User: What is the target, and where does the 73-residue minibinder sit on it?

Target sequence: RKVSTSELNKNLKNWMGLAGRSFSAHQPPKMLYCTQVSTSPFHLILFVNHVEYFKSNLVSFLKKKLTETYDLQGIPIRLEFRSDR

Starting binder: PENVLDLELSEEEEAEWMRIFEALDREVDRARAELSRALGGLTARQLEAFLDFASRVYMRVIDRYYEEVFRRR

Predicted structure:
């Protein structure tokens, strides 16, 4: 299932803002842009400031939000994080 | 020196950024479709190679925009 890129970016940035409350104010996890590259699996590439901030807890939180918002129950979600050129 | 990707964008800068990358995302998708048509379909390996290349282009545009924001300040 293809989701609007504009809506996806808006939602993910908001959800990261919520999760970022548990991080230092200096360098919170930040997504710069994301794009959906396939529908099965639901595969996103997320361009982020620091890949090392996206540990299992944050990844699980984001997958839960995606599943709830886009009705992805039972659909594999693959999140791929990139930060370097 | 500080990584420019850590800059906090204003709401106007965020809106400008989103317009740029939505336009880029549309062009990347169009390029993928044109390539697929020219080749009679893409194998999984060809698609993966295309997406890896496209990711490098996305990152370059991200870096350029953030450097521009830094220079304005």
């Amino acid at each position: 299932r293809k989701v609007s890129t504009s809506e996806l970016n808006k939602n993910l940035k908001n959800w990261m803002g919520l999760a970022g409350r548990s991080f230092s104010a200096h360098q919170p996890p930040k997504m710069l842009y994301c794009t959906q590259v396939s529908t099965s699996p639901f595969h996103l590439i997320l361009f982020v400031n620091h890949v090392e901030y996206f540990k299992s807890n944050l990844v699980s939180f984001l997958k839960k939000k995606l599943t709830e918002t886009y009705d992805l129950q039972g659909i594999p979600i693959r999140l791929e994080f990139r930060s370097d050129r | 020196p500080e990584n420019v990707l850590d800059l906090e964008l204003s709401e106007e800068e965020e809106a400008e950024w989103m317009r740029i990358f939505e336009a880029l995302d549309r062009e990347v998708d169009r390029a993928r479709a044109e390539l697929s048509r020219a080749l009679g379909g893409l194998t999984a390996r060809q698609l993966e190679a295309f997406l890896d290349f496209a990711s490098r282009v996305y990152m370059r545009v991200i870096d350029r925009y953030y450097e521009e924001v830094f220079r304005r300040r």

Expert: The target is the KH-like domain of the GTPase Der from Leptospira interrogans serogroup Icterohaemorrhagiae serovar Lai. The site spans strands bearing Leu32, Tyr33, Thr35, Phe47 and Arg82, the helical residues Thr5, Asn9 and Lys13, and loop residues such as Lys30 and Asp84. The binder meets it with two helices and an N-terminal loop. All structures and shifts in binding described here are computed, and none is confirmed by experiment.

User: Call the best design so far the parent, beginning with this one. What does Leu5Asp do to it?

Expert: Leu5, in the binder's loop, rests against target Leu32 and makes a backbone hydrogen bond to target Lys30. The mutant is predicted to bind more weakly. It has no reliable modelled placement, but a charged side chain is probably a poor partner for Leu32. The parent keeps leucine.

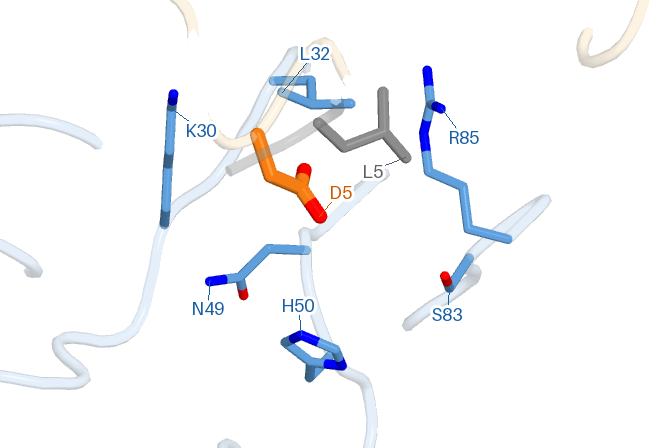
Leu5Asp near target Lys30 and Leu32, with the old side chain gray, the new one orange and target residues blue. These views use one predicted model apiece and draw its polar contacts as dashes; the discussion ignores those that don't recur across predictions.

User: What about Met59Asp in helix 2?

Expert: Met59 lies against target Phe47, Ser83 and Asp84. Predicted affinity decreases sharply, so methionine stays. The new contacts are uncertain, though aspartate would withdraw nonpolar cover from Phe47 and bring a negative charge close to Asp84.

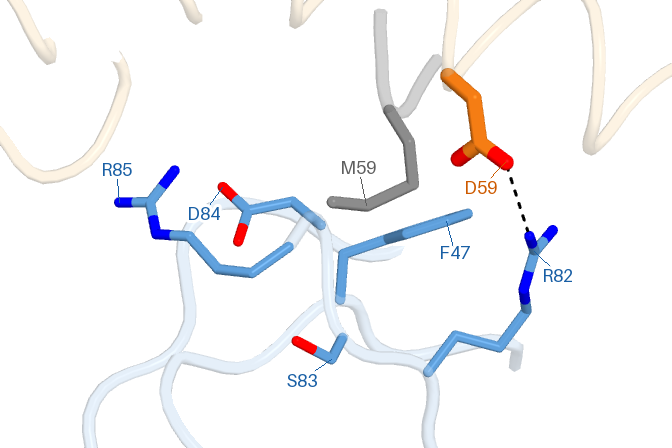
Met59Asp beside target Phe47, Ser83 and Asp84.

User: And Phe21Asp in helix 1?

Expert: Phe21 contacts the ring of target Tyr33. This change is expected to reduce affinity greatly and is dropped. No dependable complex emerges, but burying a carboxylate against that ring would likely cost hydration while returning little contact.

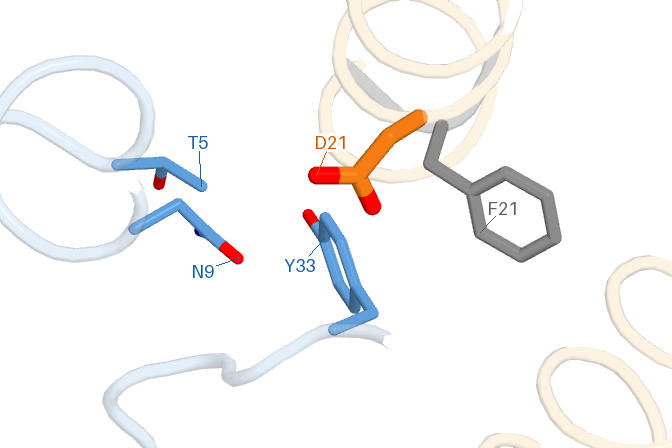
Phe21Asp laid onto the parent's pose, with target Thr5, Asn9 and Tyr33.

User: How does Tyr58Val fare?

Expert: Tyr58 reaches from helix 2 to target Thr35 and Phe47. The mutant is far inferior by the score, and its position on the target is unresolved. Valine probably cannot span the same distance, and its branched beta carbon suits a helix poorly.

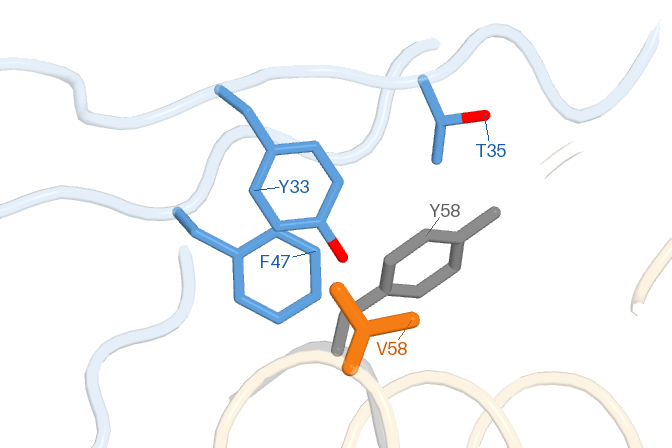
Tyr58Val with target Tyr33, Thr35 and Phe47.

User: Back in the loop, what happens with Asp6His?

Expert: Asp6 only grazes target Gln27, Lys30, Asn49 and His50. Predicted affinity decreases with histidine. Such light contacts do not explain the result, and the mutant has no trustworthy geometry, although a lost attraction to the positive Lys30 is possible.

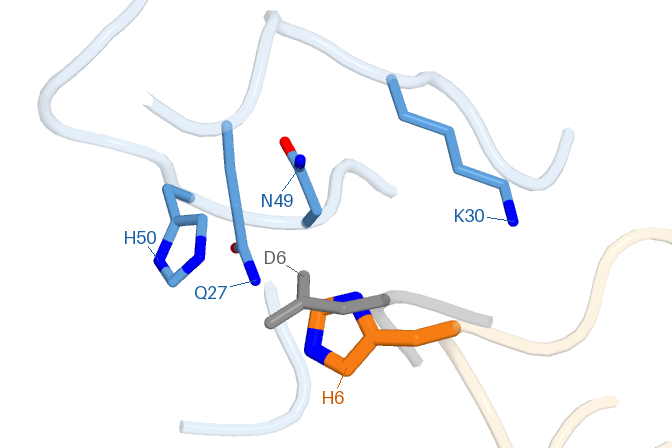
Asp6His among target Gln27, Lys30, Asn49 and His50.

User: What does Tyr66Phe do?

Expert: Tyr66, late in helix 2, leans on target Leu32. The mutant is predicted to bind much more weakly and cannot be placed with confidence. Only the hydroxyl is removed, which suggests that it matters, but the contact with Leu32 does not reveal why.

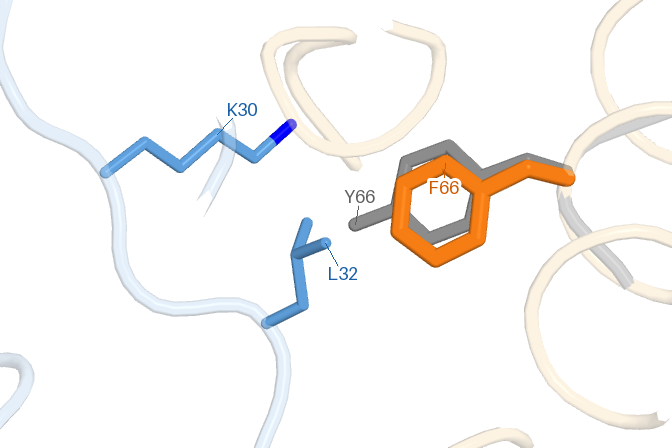
Tyr66Phe superimposed on the parent's pose, near target Lys30 and Leu32.

User: And Ile62Phe, a helical turn earlier?

Expert: Ile62 touches target Leu32 and Phe47. The change is expected to reduce affinity. Where the ring would settle is unclear. Since both side chains are hydrophobic, the likely problem is shape, with a rigid ring crowding a space that accommodates isoleucine.

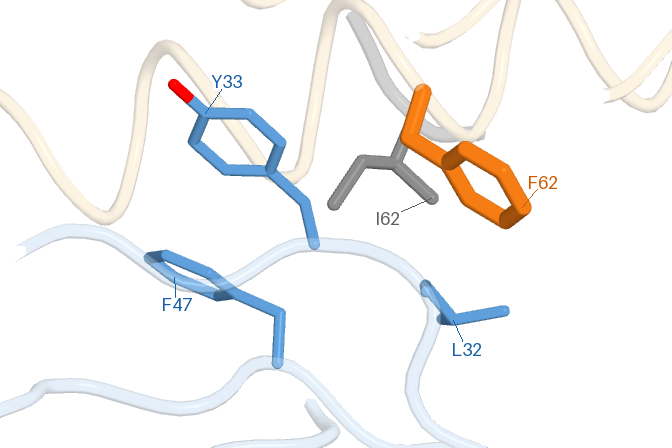
Ile62Phe overlaid on the parent's pose, with target Leu32, Tyr33 and Phe47.

User: How does Asp6Leu compare with the parent?

Expert: The parent's aspartate sits at the fringe of the site, brushing target Lys30 and Asn49. With leucine, predicted affinity decreases steeply, and no clear binding mode appears. Beyond losing the charge, the loop may pay for presenting a greasy side chain to polar surroundings.

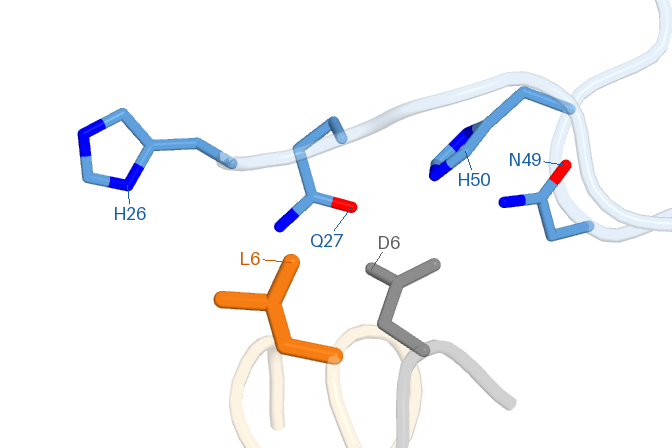
Asp6Leu laid onto the parent's pose, near target Gln27, Asn49 and His50.

User: What about Asp6Gln?

Expert: This replaces the same aspartate, with its faint contacts around target Gln27 and His50. The mutant is inferior by the score. Its own contacts are undetermined, but glutamine is polar and neutral, so hydrogen-bonding ability alone seems not to replace aspartate.

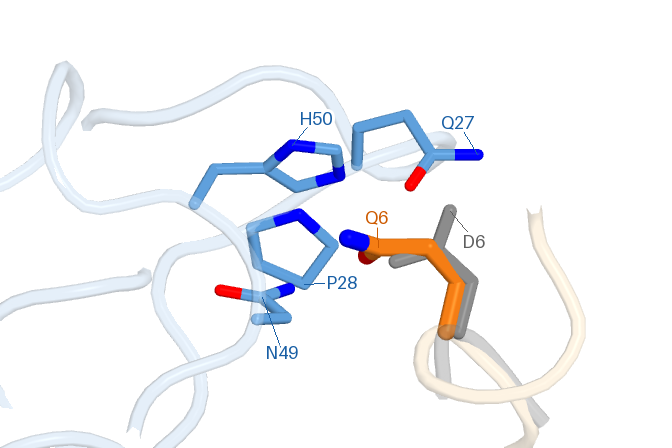
Asp6Gln superimposed on the parent's pose, beside target Gln27, Asn49 and His50.

User: And Tyr58Ser?

Expert: The tyrosine ring lies across target Thr35 and Phe47. The serine mutant is predicted to bind more weakly, though the loss is smaller than with valine. Neither gives a reliable structure, so that difference is unexplained. Both results fit a need for a large side chain that reaches the target's strands.

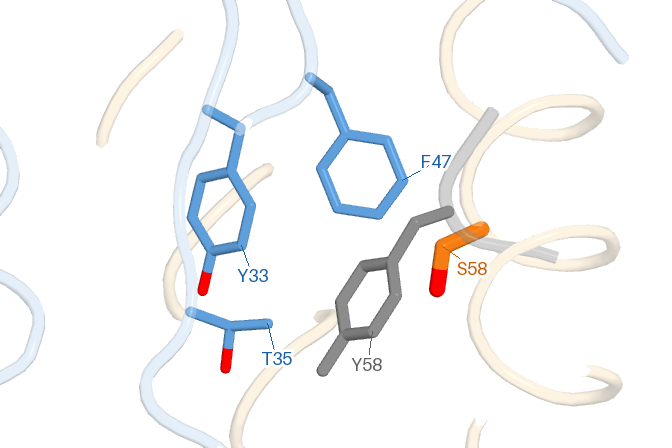
Tyr58Ser overlaid on the parent's pose, with target Tyr33, Thr35 and Phe47.

User: What comes of Ser55Tyr?

Expert: Ser55, in helix 2, nestles against target Phe47 and Arg82 and hydrogen-bonds to the arginine. Predicted affinity decreases. The new arrangement is uncertain, but tyrosine is probably too bulky for this close approach, and its hydroxyl would lie far from where serine holds one.

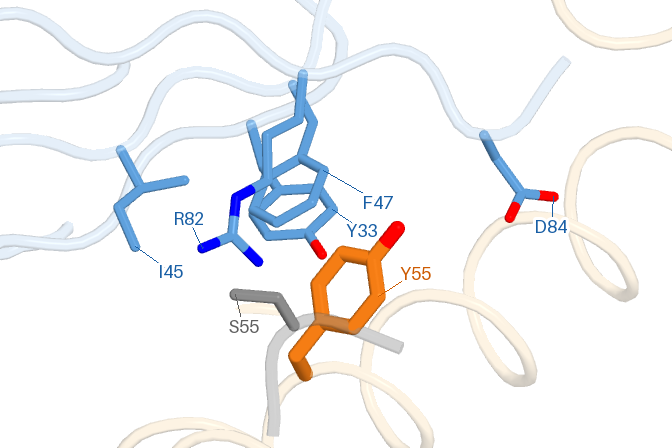
Ser55Tyr near target Ile45, Phe47 and Arg82.

User: How about Asp6Ser?

Expert: Asp6, still in the parent, skims target Lys30 and nearby polar residues. Serine is expected to reduce affinity too, again without a well-defined complex. Since histidine, leucine, glutamine and serine all lose ground, aspartate may contribute through its charge or by shaping the binder's loop.

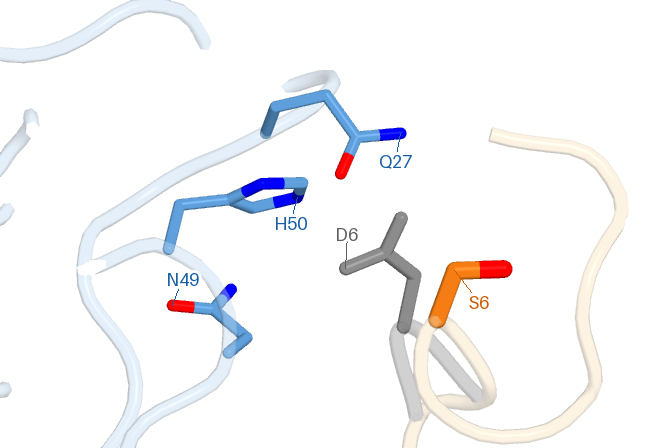
Asp6Ser laid onto the parent's pose, with target Gln27, Asn49 and His50.

User: Next door, what does Leu5Ser do?

Expert: Leu5 offers its side chain to target Leu32 and its backbone to target Lys30. By the score the mutant is inferior, and its placement is doubtful. Neutral serine loses as aspartate does, which points to the missing hydrophobic contact as the shared cause.

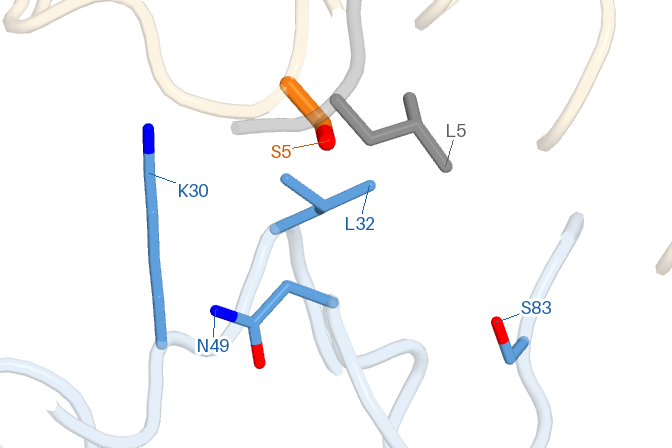
Leu5Ser beside target Lys30 and Leu32.

User: And Asp25Ile?

Expert: Asp25, in helix 1, hydrogen-bonds to target Thr5 and Thr35. The mutant is predicted to bind far more weakly, so the starting design remains the parent. There is no firm model of the new contacts, but an isoleucine side chain cannot accept hydrogen bonds and would probably leave those threonines without a partner.

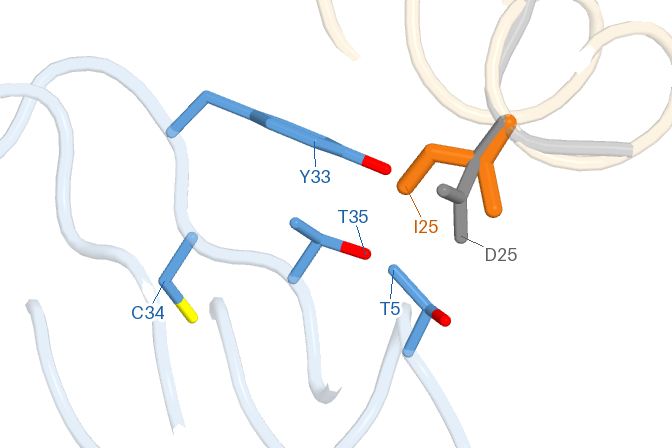
Asp25Ile superimposed on the parent's pose, with target Thr5, Tyr33 and Thr35.

User: What happens with Phe21Met?

Expert: Phe21 sets its ring against target Tyr33. Predicted affinity increases greatly, and this mutant becomes the parent. Met21 keeps the Tyr33 contact, while elsewhere binder Arg32 gains a hydrogen bond to the backbone of target Val37. Methionine is nonpolar, unlike aspartate, and more flexible than phenylalanine, so it may mould around Tyr33 and let the helix seat better.

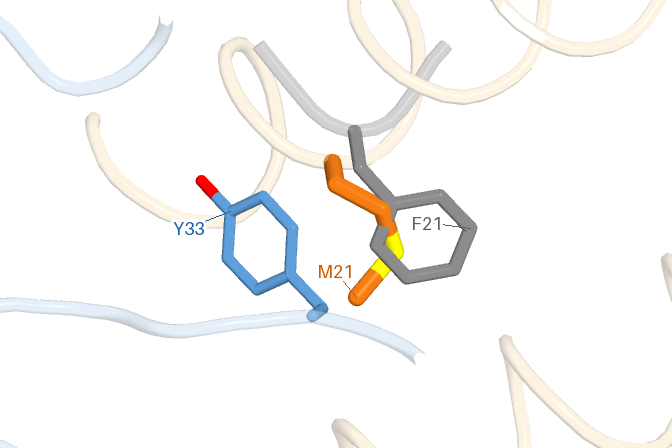
Phe21Met next to target Tyr33.

User: On that parent, what does Glu22Phe do?

Expert: Glu22, in helix 1, makes only glancing contact with target Thr5, Ser6 and Tyr33. The change is expected to reduce affinity substantially and is not kept. The mutant's pose is unresolved, and the old contacts hardly explain so large a loss. A bulky ring may fit badly at this polar edge.

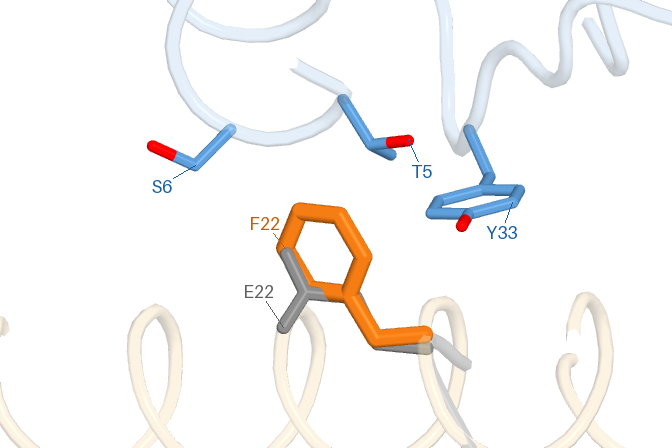
Glu22Phe overlaid on the parent's pose, near target Thr5, Ser6 and Tyr33.

User: And Asp63Glu?

Expert: Asp63, in helix 2, sits close to target Asp84, which is also negative. Predicted affinity is essentially unchanged, so the parent keeps aspartate. The longer glutamate makes contact with Asp84, but the like charges remain neighbours, which may cancel any benefit.

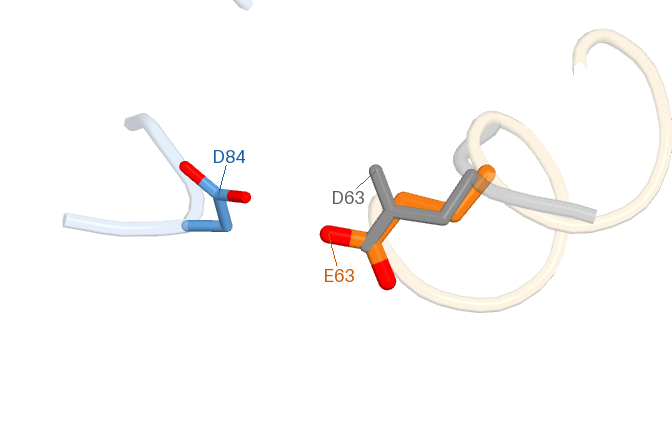
Asp63Glu beside target Asp84.

User: What about Trp17Phe?

Expert: Trp17, in helix 1, donates a hydrogen bond to the backbone of target Leu32. The mutant is predicted to bind more tightly and becomes the parent. Phe17 gives up that bond and lies against target Leu32 and Tyr33, and the bond from binder Arg32 to target Val37 also disappears. A snugger fit of the smaller ring plausibly outweighs both losses.

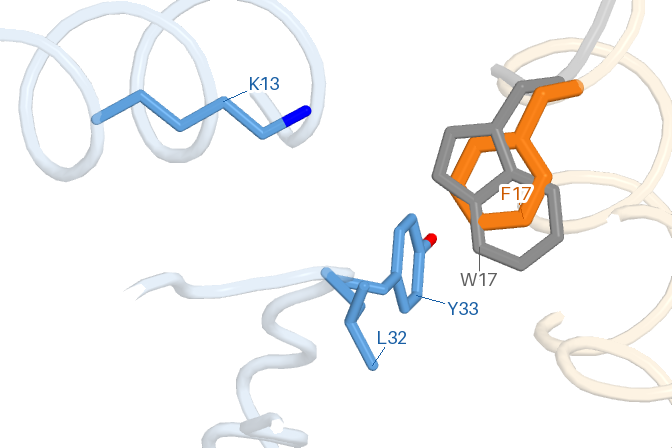
Trp17Phe with target Lys13, Leu32 and Tyr33.

User: Which design is best overall?

Expert: The one carrying Phe21Met and Trp17Phe, which is far superior to the start by the score and has a confidently modelled interface.

Final binder: PENVLDLELSEEEEAEFMRIMEALDREVDRARAELSRALGGLTARQLEAFLDFASRVYMRVIDRYYEEVFRRR

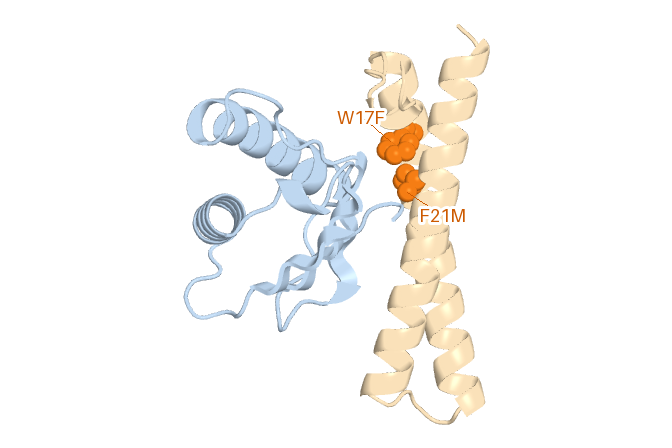
The whole final complex, with the target pale blue, the binder pale orange and the side chains from Trp17Phe and Phe21Met as orange spheres.

User: So what does this target want from a binder?

Expert: The predictions favor well-fitted nonpolar cover over target Leu32, Tyr33 and Phe47. In the final binder, Leu5, Phe17, Ile62 and Tyr66 surround target Leu32. Binder Phe17, Met18, Met21 and Tyr58 meet target Tyr33, while binder Ser55, Tyr58, Met59 and Ile62 cover target Phe47. Shape appears to count for more than bulk: the preferred residues are flexible methionine at 21, phenylalanine at 17, small serine at 55, isoleucine at 62 and tyrosine at 58 and 66.

Around that core, the predictions favor keeping polar partners. Binder Asp25 hydrogen-bonds to target Tyr33 and Thr35 in the final model, and the acidic Asp6 and Glu22 at the binder's rim outperform every replacement tried. Binder Glu14 and Asp52 form salt bridges with target Lys13 and Arg82, respectively, though no mutant tests them.

The predictions argue against aspartate at the binder's hydrophobic positions 5, 21 and 59, small side chains at 5 and 58, rings at 55 and 62, hydrophobic replacements at 6, 22 and 25, and removing the hydroxyl of Tyr66.